User: I have a 94-residue minibinder and its target, the crossover junction endodeoxyribonuclease RusA from a Planctomycetota bacterium.

Target: MIELDLPYPPSINNYYGYSKRGVYIKSHGRQYRIDVFNLLRELDIQIMQGKLSVDVDLYPPDKRRRDIDNPMKCLLDALEHGGAYVNDSQIYKLVIEKKEKVVGGKCLVRIRSLIN

Starting binder: SEYRKILLEYYKRAGQVLLLKLLEEMKDPKAKRLIKEFLKNLDKQSGKDLLKFAKKIKREFPDMSPDAEEYYDELKDAAKEFIEEEEKEAEENQ

Here is the predicted structure of the unmutated complex.
């Protein structure tokens, strides 16, 4: 099992942009991908193979109303590009819990293999 | 710089992930073998090597599924950004 203490993910509007060519990643989104990668590198995390279970504790940065699933596309995308796993299709169980506000926000991510 | 080293490592990891996605999606055994072999040597590959390899796979195996096409396009884009950062590093070391 790996455990990651990450910044709160950007909103989808700050992560992706849209152009005539289609969807692209904004600079804030690219920076989040790099920040997630750097943590995975510092922890020497190897790319996890096979079926996975993911638990996410979201600690929002303020009292604004937020959909619980809004940060998940950005978080799971960043974990994928950073090499925690190859594809979020490997995730067979996802548990999300919204926690109390924390100055600056954060999220705690736990990833484990579903063996057998 | 230290930051630039992290960026270069990031693009290599992103390329690794995209190659693994392409490997899973490609059905031709020859394509799979070529991708596996390139992955074994990834640590030695430059952004130009990655771009050339991506184009080689598309040229030799043009009948890609829509998902494979998407991974191929993403891989090209990642390789171009990797090349740009390598060029910036070279300029820093002059």
């Amino acid at each position: 099992m790996i455990e990651l203490d990450l910044p709160y993910p950007p909103s989808i509007n700050n992560y992706y942009g849209y152009s005539k060519r289609g969807v692209y990643i904004k600079s804030h989104g690219r920076q989040y991908r790099i920040d997630v990668f750097n943590l995975l590198r510092e922890l020497d995390i190897q790319i996890m193979q096979g079926k996975l279970s993911v638990d996410v504790d979201l600690y929002p940065p303020d009292k604004r109303r937020r959909d619980i699933d809004n940060p998940m596309k950005c978080l799971l995308d960043a974990l994928e590009h950073g090499g925690a796993y190859v594809n979020d299709s490997q995730i067979y169980k996802l548990v999300i819990e919204k926690k109390e506000k924390v100055v600056g926000g954060k999220c705690l991510v736990r990833i484990r293999s579903l063996i057998n | 710089s230290e930051y630039r080293k992290i960026l270069l490592e990031y693009y290599k990891r992103a390329g690794q992930v995209l190659l693994l996605k392409l490997l899973e999606e490609m059905k031709d055994p020859k394509a799979k073998r070529l991708i596996k072999e390139f992955l074994k040597n990834l640590d030695k590959q430059s952004g130009k090597d990655l771009l050339k390899f991506a184009k080689k796979i598309k040229r030799e195996f043009p009948d890609m599924s829509p998902d494979a096409e998407e991974y191929y396009d993403e891989l090209k884009d990642a390789a171009k950004e990797f090349i740009e950062e390598e060029e910036k590093e070279a300029e820093e070391n002059q």

How does the binder sit?

Advisor: Every structure and change in binding here is computed, not measured. The binder's first helix makes most of the contacts. Its Ile6, Leu7 and Tyr10 cover a helical patch around the target's Ile34 and Phe37, while its Gln16, Val17, Leu20 and Lys21 reach the target's Ile47, Glu80 and Val86. Binder Glu81, on the fourth helix, pairs with target Arg30.

User: Binder Glu9 lies against the target's Phe37 and pairs with its Arg41, and binder Leu20 touches target Val86. What does Glu9→Arg/Leu20→Arg do to the strength of the complex?

Advisor: It weakens it greatly in the prediction, leaving no reliable pose. Arg9 would probably repel the target's Arg41, and Arg20 puts charge on a hydrophobic contact.

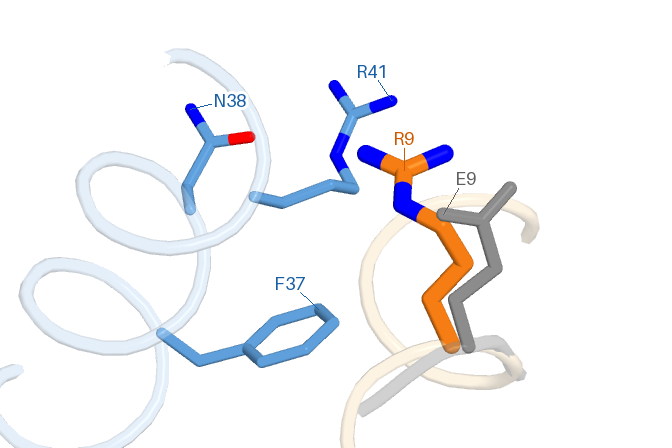
Glu9→Arg overlaid on the earlier pose near target Phe37, Asn38 and Arg41, with the old side chain gray, the new one orange and target residues blue. These views use one predicted model apiece and draw its polar contacts as dashes; a bond that most other predictions lack is treated as absent in the text.

User: Rate Leu7→Ala/Val17→Glu for binding. Leu7 rests on the target's Ile34, and Val17 on its Glu80 and Val86.

Advisor: Very harmful, most likely. The model cannot place the binder with confidence. Alanine offers less packing surface, and Glu17 may repel the target's Glu80.

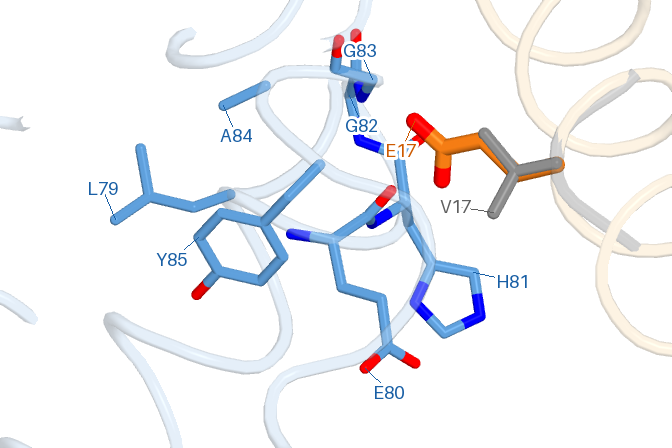
Val17→Glu overlaid on the earlier pose near target Glu80, His81 and Gly83.

User: Ile6 touches the target's Asn38, and Lys21 meets its Val86 and forms a salt bridge with its Glu80. Is Ile6→Leu/Lys21→Asn favourable or unfavourable?

Advisor: Favourable, as predicted, so this variant becomes the running best. Leu6 reaches the target's Ile34 and Phe37 as well as Asn38. Asn21 trades the salt bridge for hydrogen bonds to the target's Asn87 and Val86 backbone. Either swap could supply the gain.

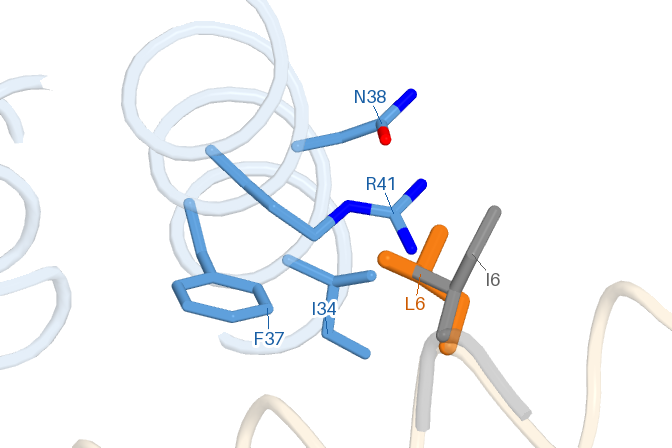
Ile6→Leu beside target Ile34, Phe37 and Asn38.

User: Is Tyr3→Ile/Arg13→Leu/Gln16→Lys/Glu74→Ala expected to enhance or reduce affinity? On the target, Tyr3 hydrogen-bonds to Gln31, Gln16 touches Ile47 and Glu74 grazes His81. Arg13 lies along Phe37, Gly82 and Gly83, bonding to the Gly82 backbone.

Advisor: It is expected to reduce it sharply, and no trustworthy pose emerges. Ile3 and Leu13 cannot make those side-chain hydrogen bonds, which may contribute.

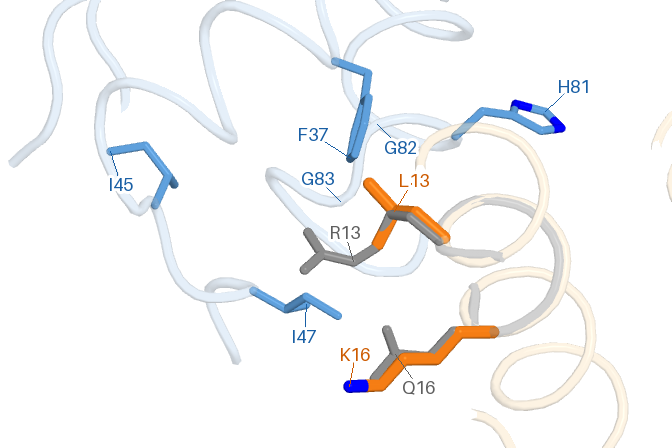
Arg13→Leu/Gln16→Lys overlaid on the earlier pose near target Phe37, Ile47 and Gly82.

User: Leu6, Leu7, Glu9 and Tyr10 cover the target's Ile34 and Phe37 patch, with Tyr10 also touching its Arg33. What does Leu6→Pro/Leu7→Phe/Glu9→Ala/Tyr10→Gly do to the complex?

Advisor: It severely weakens predicted binding, and the placement becomes uncertain. Proline and glycine probably destabilise the binding helix, while the ring at 10 and the charge at 9 disappear.

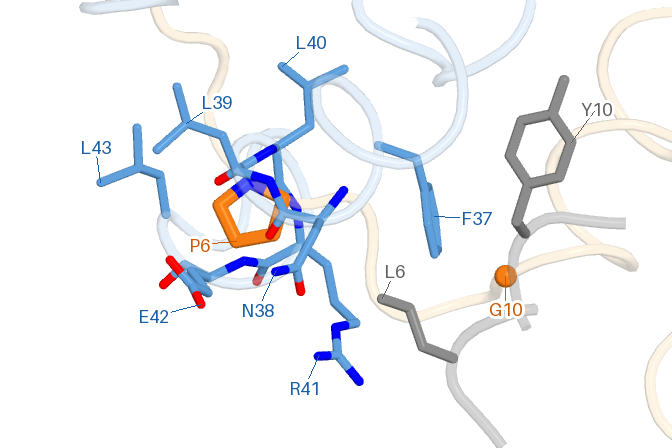
Tyr10→Gly/Leu6→Pro overlaid on the earlier pose near target Phe37, Asn38 and Arg41.

User: How would you rate Glu9→Met/Glu74→His? Glu9 pairs with the target's Arg41, and Glu74 just brushes its His81.

Advisor: Most likely very harmful, with no dependable pose. Methionine could still lie against the target's Phe37 but cannot form the salt bridge, a plausible cost.

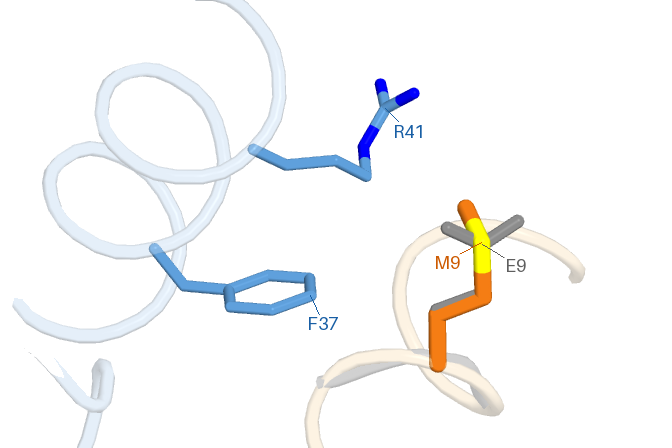
Glu9→Met beside target Phe37 and Arg41.

User: Leu18 skims the target's His81, and Leu20 sits on its Val86. Is Leu18→Asn/Leu20→Tyr favourable or unfavourable?

Advisor: Strongly unfavourable in the prediction. Tyr20 keeps the target's Val86 and adds its Ile47, while Asn18 makes no lasting contact. These contacts don't explain so large a loss, though asparagine does suit a helix less well than leucine.

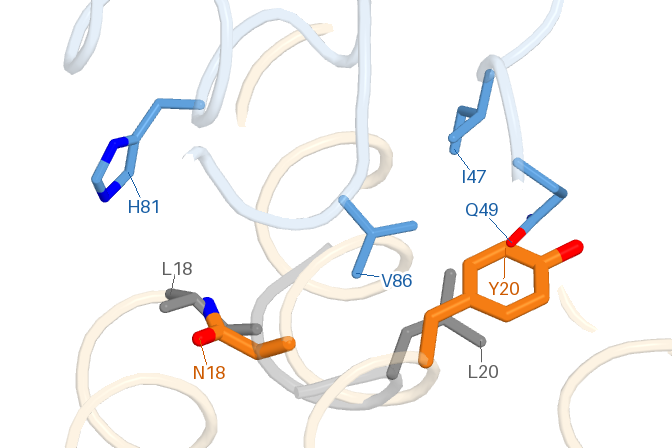
Leu20→Tyr/Leu18→Asn near target Ile47, His81 and Val86.

User: Should Leu6→Val/Asn21→Tyr/Tyr71→Arg/Glu74→Ser enhance or reduce affinity? Leu6 covers the target's Ile34, Phe37 and Asn38, Asn21 and Tyr71 hydrogen-bond to its Asn87, and Glu74 grazes its His81.

Advisor: A steep reduction is expected, and the binder finds no convincing position. Valine's shorter reach and disturbed bonding around the target's Asn87 are both possible causes.

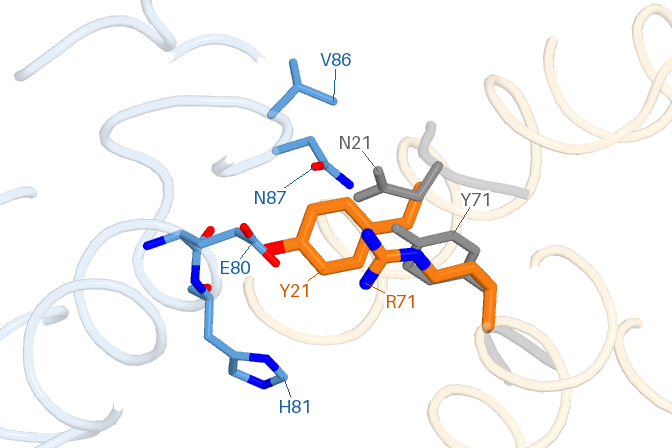
Asn21→Tyr/Tyr71→Arg near target Glu80, Val86 and Asn87.

User: Leu6, Glu9, Tyr10 and Arg13 all touch the target's Phe37. What does Leu6→Ile/Glu9→Lys/Tyr10→Asn/Arg13→Gln do to binding strength?

Advisor: It is predicted to weaken it greatly. The binder adopts a different pose, with Asn10 hydrogen-bonding to the target's His81 and the other swapped residues making no stable contact. Losing the cluster around Phe37 probably removes an anchor.

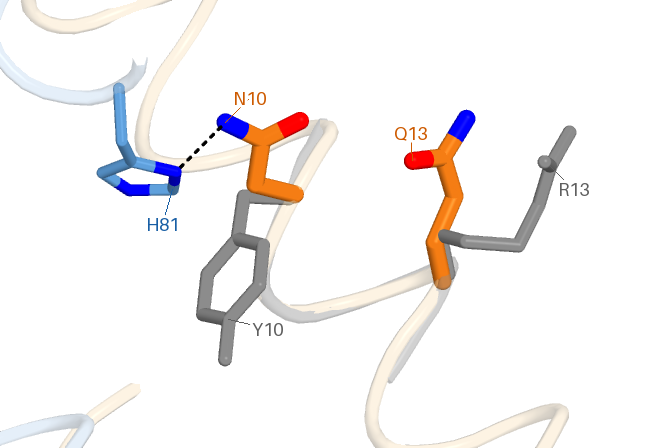
Tyr10→Asn/Arg13→Gln near target His81, with the old binder overlaid on the new pose.

User: Rate Glu9→Asp/Asn21→His. Glu9 meets the target's Phe37 and Arg41, and Asn21 bonds to its Val86 backbone and Asn87.

Advisor: Very harmful, most likely. Asp9 keeps its partners and His21 hydrogen-bonds to the target's Glu80, but the pose shifts. Arg13 moves its backbone bonding from the target's Gly82 to Glu80 and His81, Tyr3 loses target Gln31, and Leu6 loses target Ile34. The shorter acid may pull the helix out of place, though His21 could also be responsible.

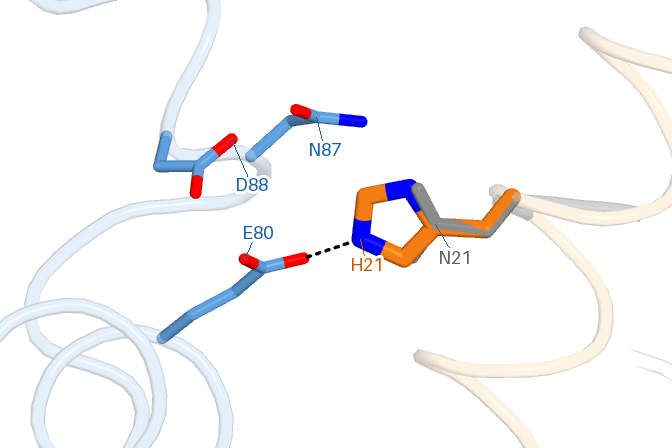
Asn21→His near target Glu80 and Asn87, with the old binder overlaid on the new pose.

User: Tyr10 lies on the target's Arg33, Ile34 and Phe37, and Val17 on its Glu80 and Val86. Is Tyr10→Phe/Val17→Leu favourable or unfavourable?

Advisor: Highly unfavourable, the prediction says, with no credible pose. Phenylalanine keeps the ring, whereas leucine branches farther from the backbone than valine and may fit poorly. This pair alone cannot settle the cause.

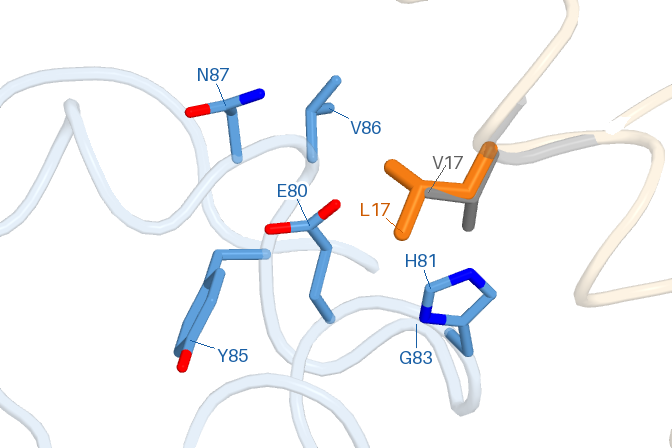
Val17→Leu overlaid on the earlier pose near target Glu80, His81 and Val86.

User: Is Val17→Ile/Tyr71→Trp expected to enhance or reduce affinity? Val17 touches the target's Glu80 and Val86, and Tyr71 hydrogen-bonds to its Asn87.

Advisor: It is expected to enhance it, and this is now the running best. Ile17 adds the target's Ile47, His81 and Gly83, Trp71 only brushes its Glu80 and Asn87, and binder Glu74 gains a hydrogen bond to His81. Isoleucine plausibly fills more space while keeping valine's branching, though the swaps share the credit.

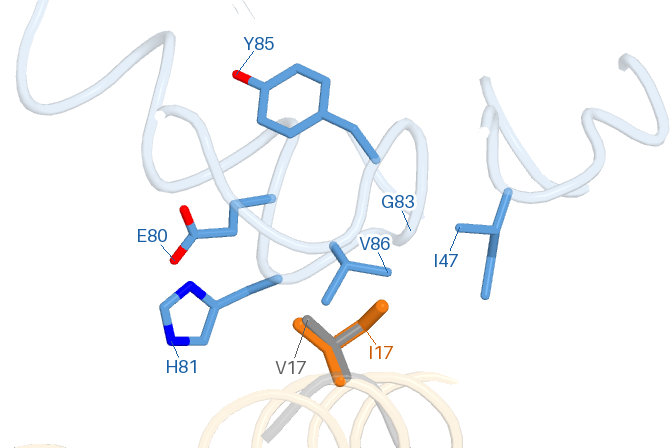
Val17→Ile among target Ile47, Glu80, His81, Gly83 and Val86.

User: What does Tyr10→Phe/Ala14→Glu/Asn21→Lys/Ala78→Val do to the complex? Tyr10 covers the target's Arg33, Ile34 and Phe37, Ala14 grazes its His81, and Asn21 bonds to its Val86 and Asn87. Ala78 has no regular partner.

Advisor: It strengthens predicted binding, so all these swaps enter the running best. Phe10 keeps the same contacts, which casts suspicion on Leu17 in the earlier pair. Glu14 forms a salt bridge with the target's Arg33 and a hydrogen bond to its His81, and Lys21 again pairs with its Glu80. Val78 stays off the target, and Ile17 loses Glu80 and His81. The added charge pairs may explain the gain.

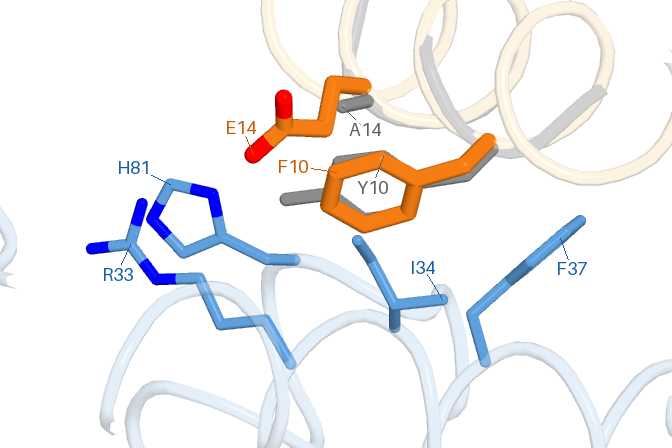
Tyr10→Phe/Ala14→Glu beside target Arg33, Ile34, Phe37 and His81.

User: Rate Leu7→Val/Glu9→Phe/Ile17→Trp/Lys21→Thr. On the target, Leu7 touches Ile34, Glu9 pairs with Arg41, Ile17 meets Ile47, Gly83 and Val86, and Lys21 pairs with Glu80.

Advisor: Most likely very harmful, and the model settles on no firm pose. The swaps remove salt bridges at both ends of the interface, and tryptophan may be too bulky at 17.

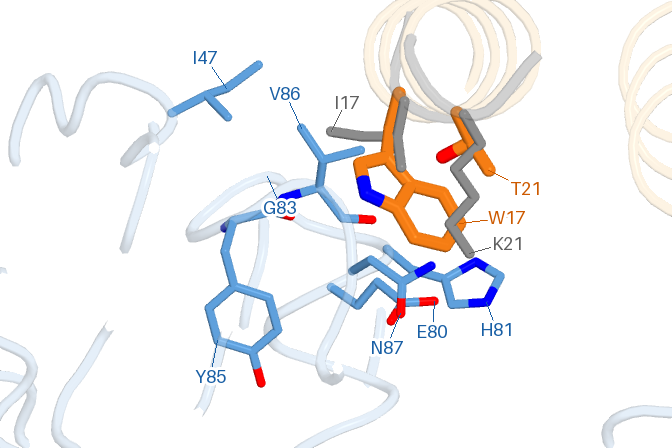
Ile17→Trp/Lys21→Thr overlaid on the earlier pose near target Ile47, Glu80 and Val86.

User: Leu7 rests on the target's Ile34, and Gln16 on its Ile47. Is Leu7→Tyr/Gln16→Arg favourable or unfavourable?

Advisor: It is predicted to be strongly unfavourable. Tyr7 keeps the target's Ile34 and hydrogen-bonds to its Gln31, but Tyr3 loses its own bond to Gln31, and Arg16 hardly reaches Ile47. The new bond seems only to replace an old one, while packing loosens.

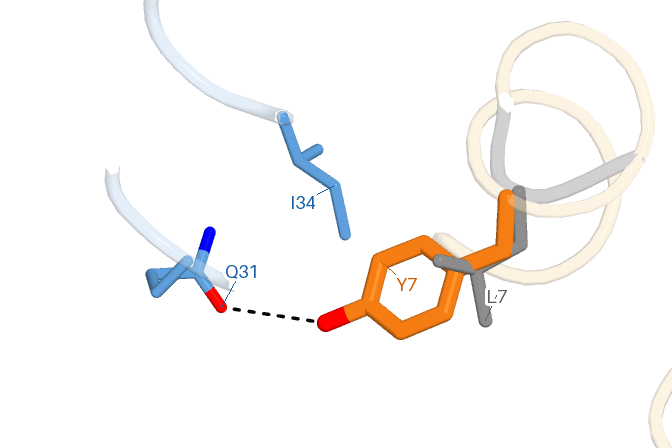
Leu7→Tyr beside target Gln31 and Ile34.

User: Would Tyr3→Phe/Arg13→Gln/Glu14→Asp/Lys21→Tyr enhance or reduce affinity? The old residues bond to the target's Gln31, Gly82, Arg33 and Glu80, respectively.

Advisor: A large reduction is expected, with the pose left unresolved. Each swap removes or shortens a polar group's reach, so several links may fail together.

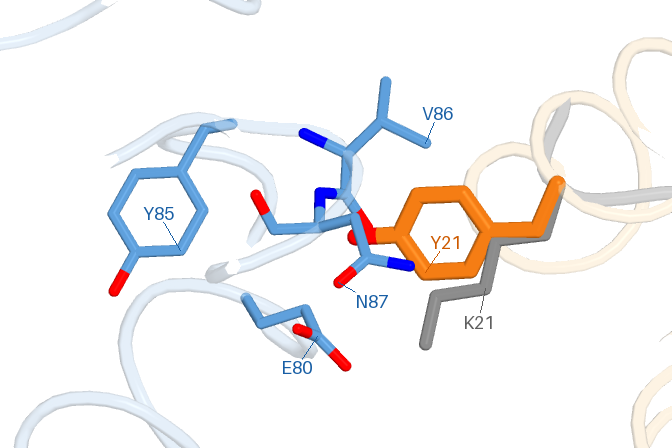
Lys21→Tyr overlaid on the earlier pose near target Glu80, Val86 and Asn87.

User: Glu14 bonds to the target's Arg33 and His81, Ile17 touches its Ile47, Gly83 and Val86, Leu20 touches Val86, and Lys30 has no stable partner. What does Glu14→Gln/Ile17→Val/Leu20→Tyr/Lys30→Glu do to the complex?

Advisor: It weakens it in the prediction. On the target, Gln14 merely rests against His81 and Val17 keeps only Val86, while Glu30 touches nothing steadily. Tyr20 and Arg13 gain the target's Ile47, which apparently cannot offset the lost salt bridge and packing.

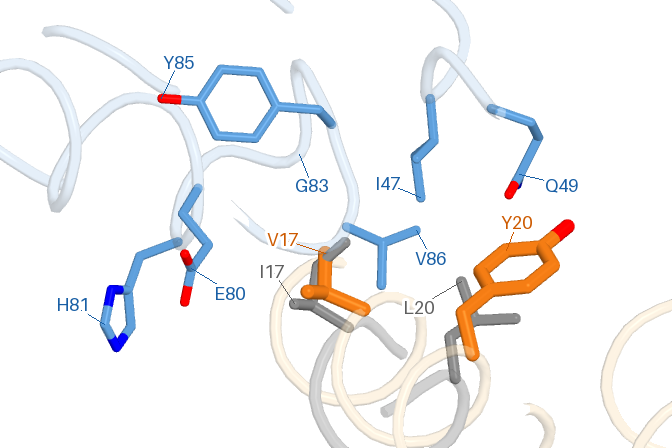
Ile17→Val/Leu20→Tyr near target Ile47, Gly83 and Val86.

User: Tyr11 grazes the target's Arg30, and Glu84 makes no lasting contact. How does Tyr11→Glu/Glu84→Lys rate?

Advisor: Neutral, most likely, so the running best stands. Glu11 forms a salt bridge with the target's Arg30, but Glu14 loses its bridge to target Arg33, and the changes may cancel. Lys84 stays clear of the target.

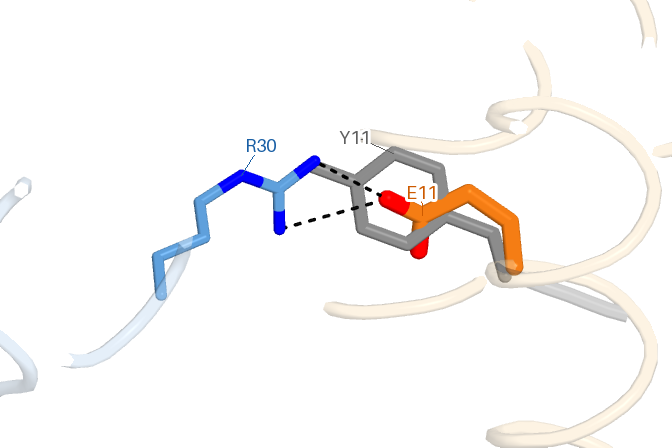
Tyr11→Glu beside target Arg30.

User: Phe10 lies on the target's Arg33, Ile34 and Phe37, and Lys21 meets its Glu80, Val86 and Asn87. Is Phe10→Met/Lys21→Tyr favourable or unfavourable?

Advisor: Very unfavourable, as modelled, with no reliable placement. Flexible methionine may replace a flat ring poorly, and tyrosine lacks the charge to pair with the target's Glu80.

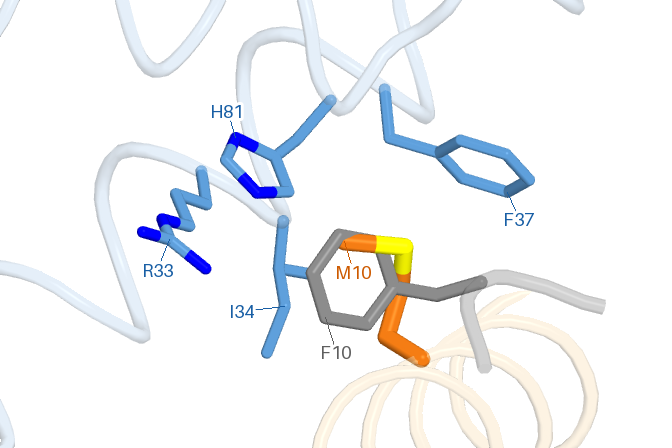
Phe10→Met overlaid on the earlier pose near target Arg33, Ile34 and Phe37.

User: Which design is best overall, and what does this target want?

Advisor: The best carries Ile6→Leu/Tyr10→Phe/Ala14→Glu/Val17→Ile/Tyr71→Trp/Ala78→Val, with Lys21 restored. It is predicted to bind far better than the start, through a confidently modelled interface.

Final binder: SEYRKLLLEFYKREGQILLLKLLEEMKDPKAKRLIKEFLKNLDKQSGKDLLKFAKKIKREFPDMSPDAEEWYDELKDVAKEFIEEEEKEAEENQ

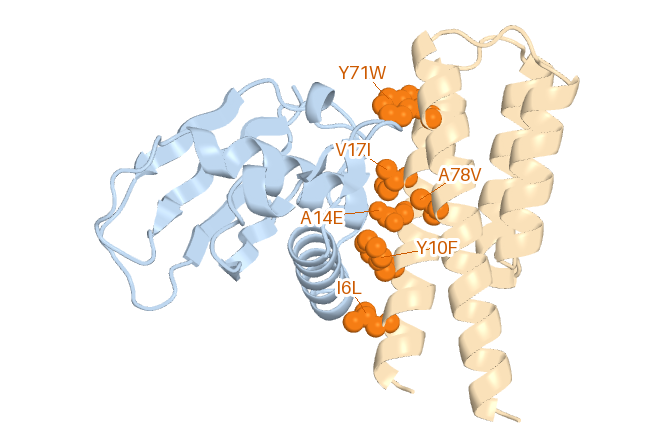
The final complex, with the target pale blue, the binder pale orange and side chains that differ from the start as orange spheres.

The predictions favor an intact first helix covering two hydrophobic patches. Leucines at binder positions 6 and 7 and an aromatic ring at 10 suit the patch around the target's Ile34 and Phe37. Ile17 and Leu20 suit its Val86, with Ile17 and Gln16 also reaching its Ile47.

Around these, they favor long polar side chains matched to the target: Glu9 for Arg41, Glu14 for Arg33 and His81, Arg13 for the Gly82 backbone, Tyr3 for Gln31, and Lys21 for Glu80, although Asn21 also appears in an improved variant.

They argue against replacing Glu9, putting proline or glycine in the helix, placing glutamate, leucine or tryptophan at 17, or using an aromatic side chain at 7, 20 or 21. Every variant combines swaps, so these preferences for single positions remain inferences.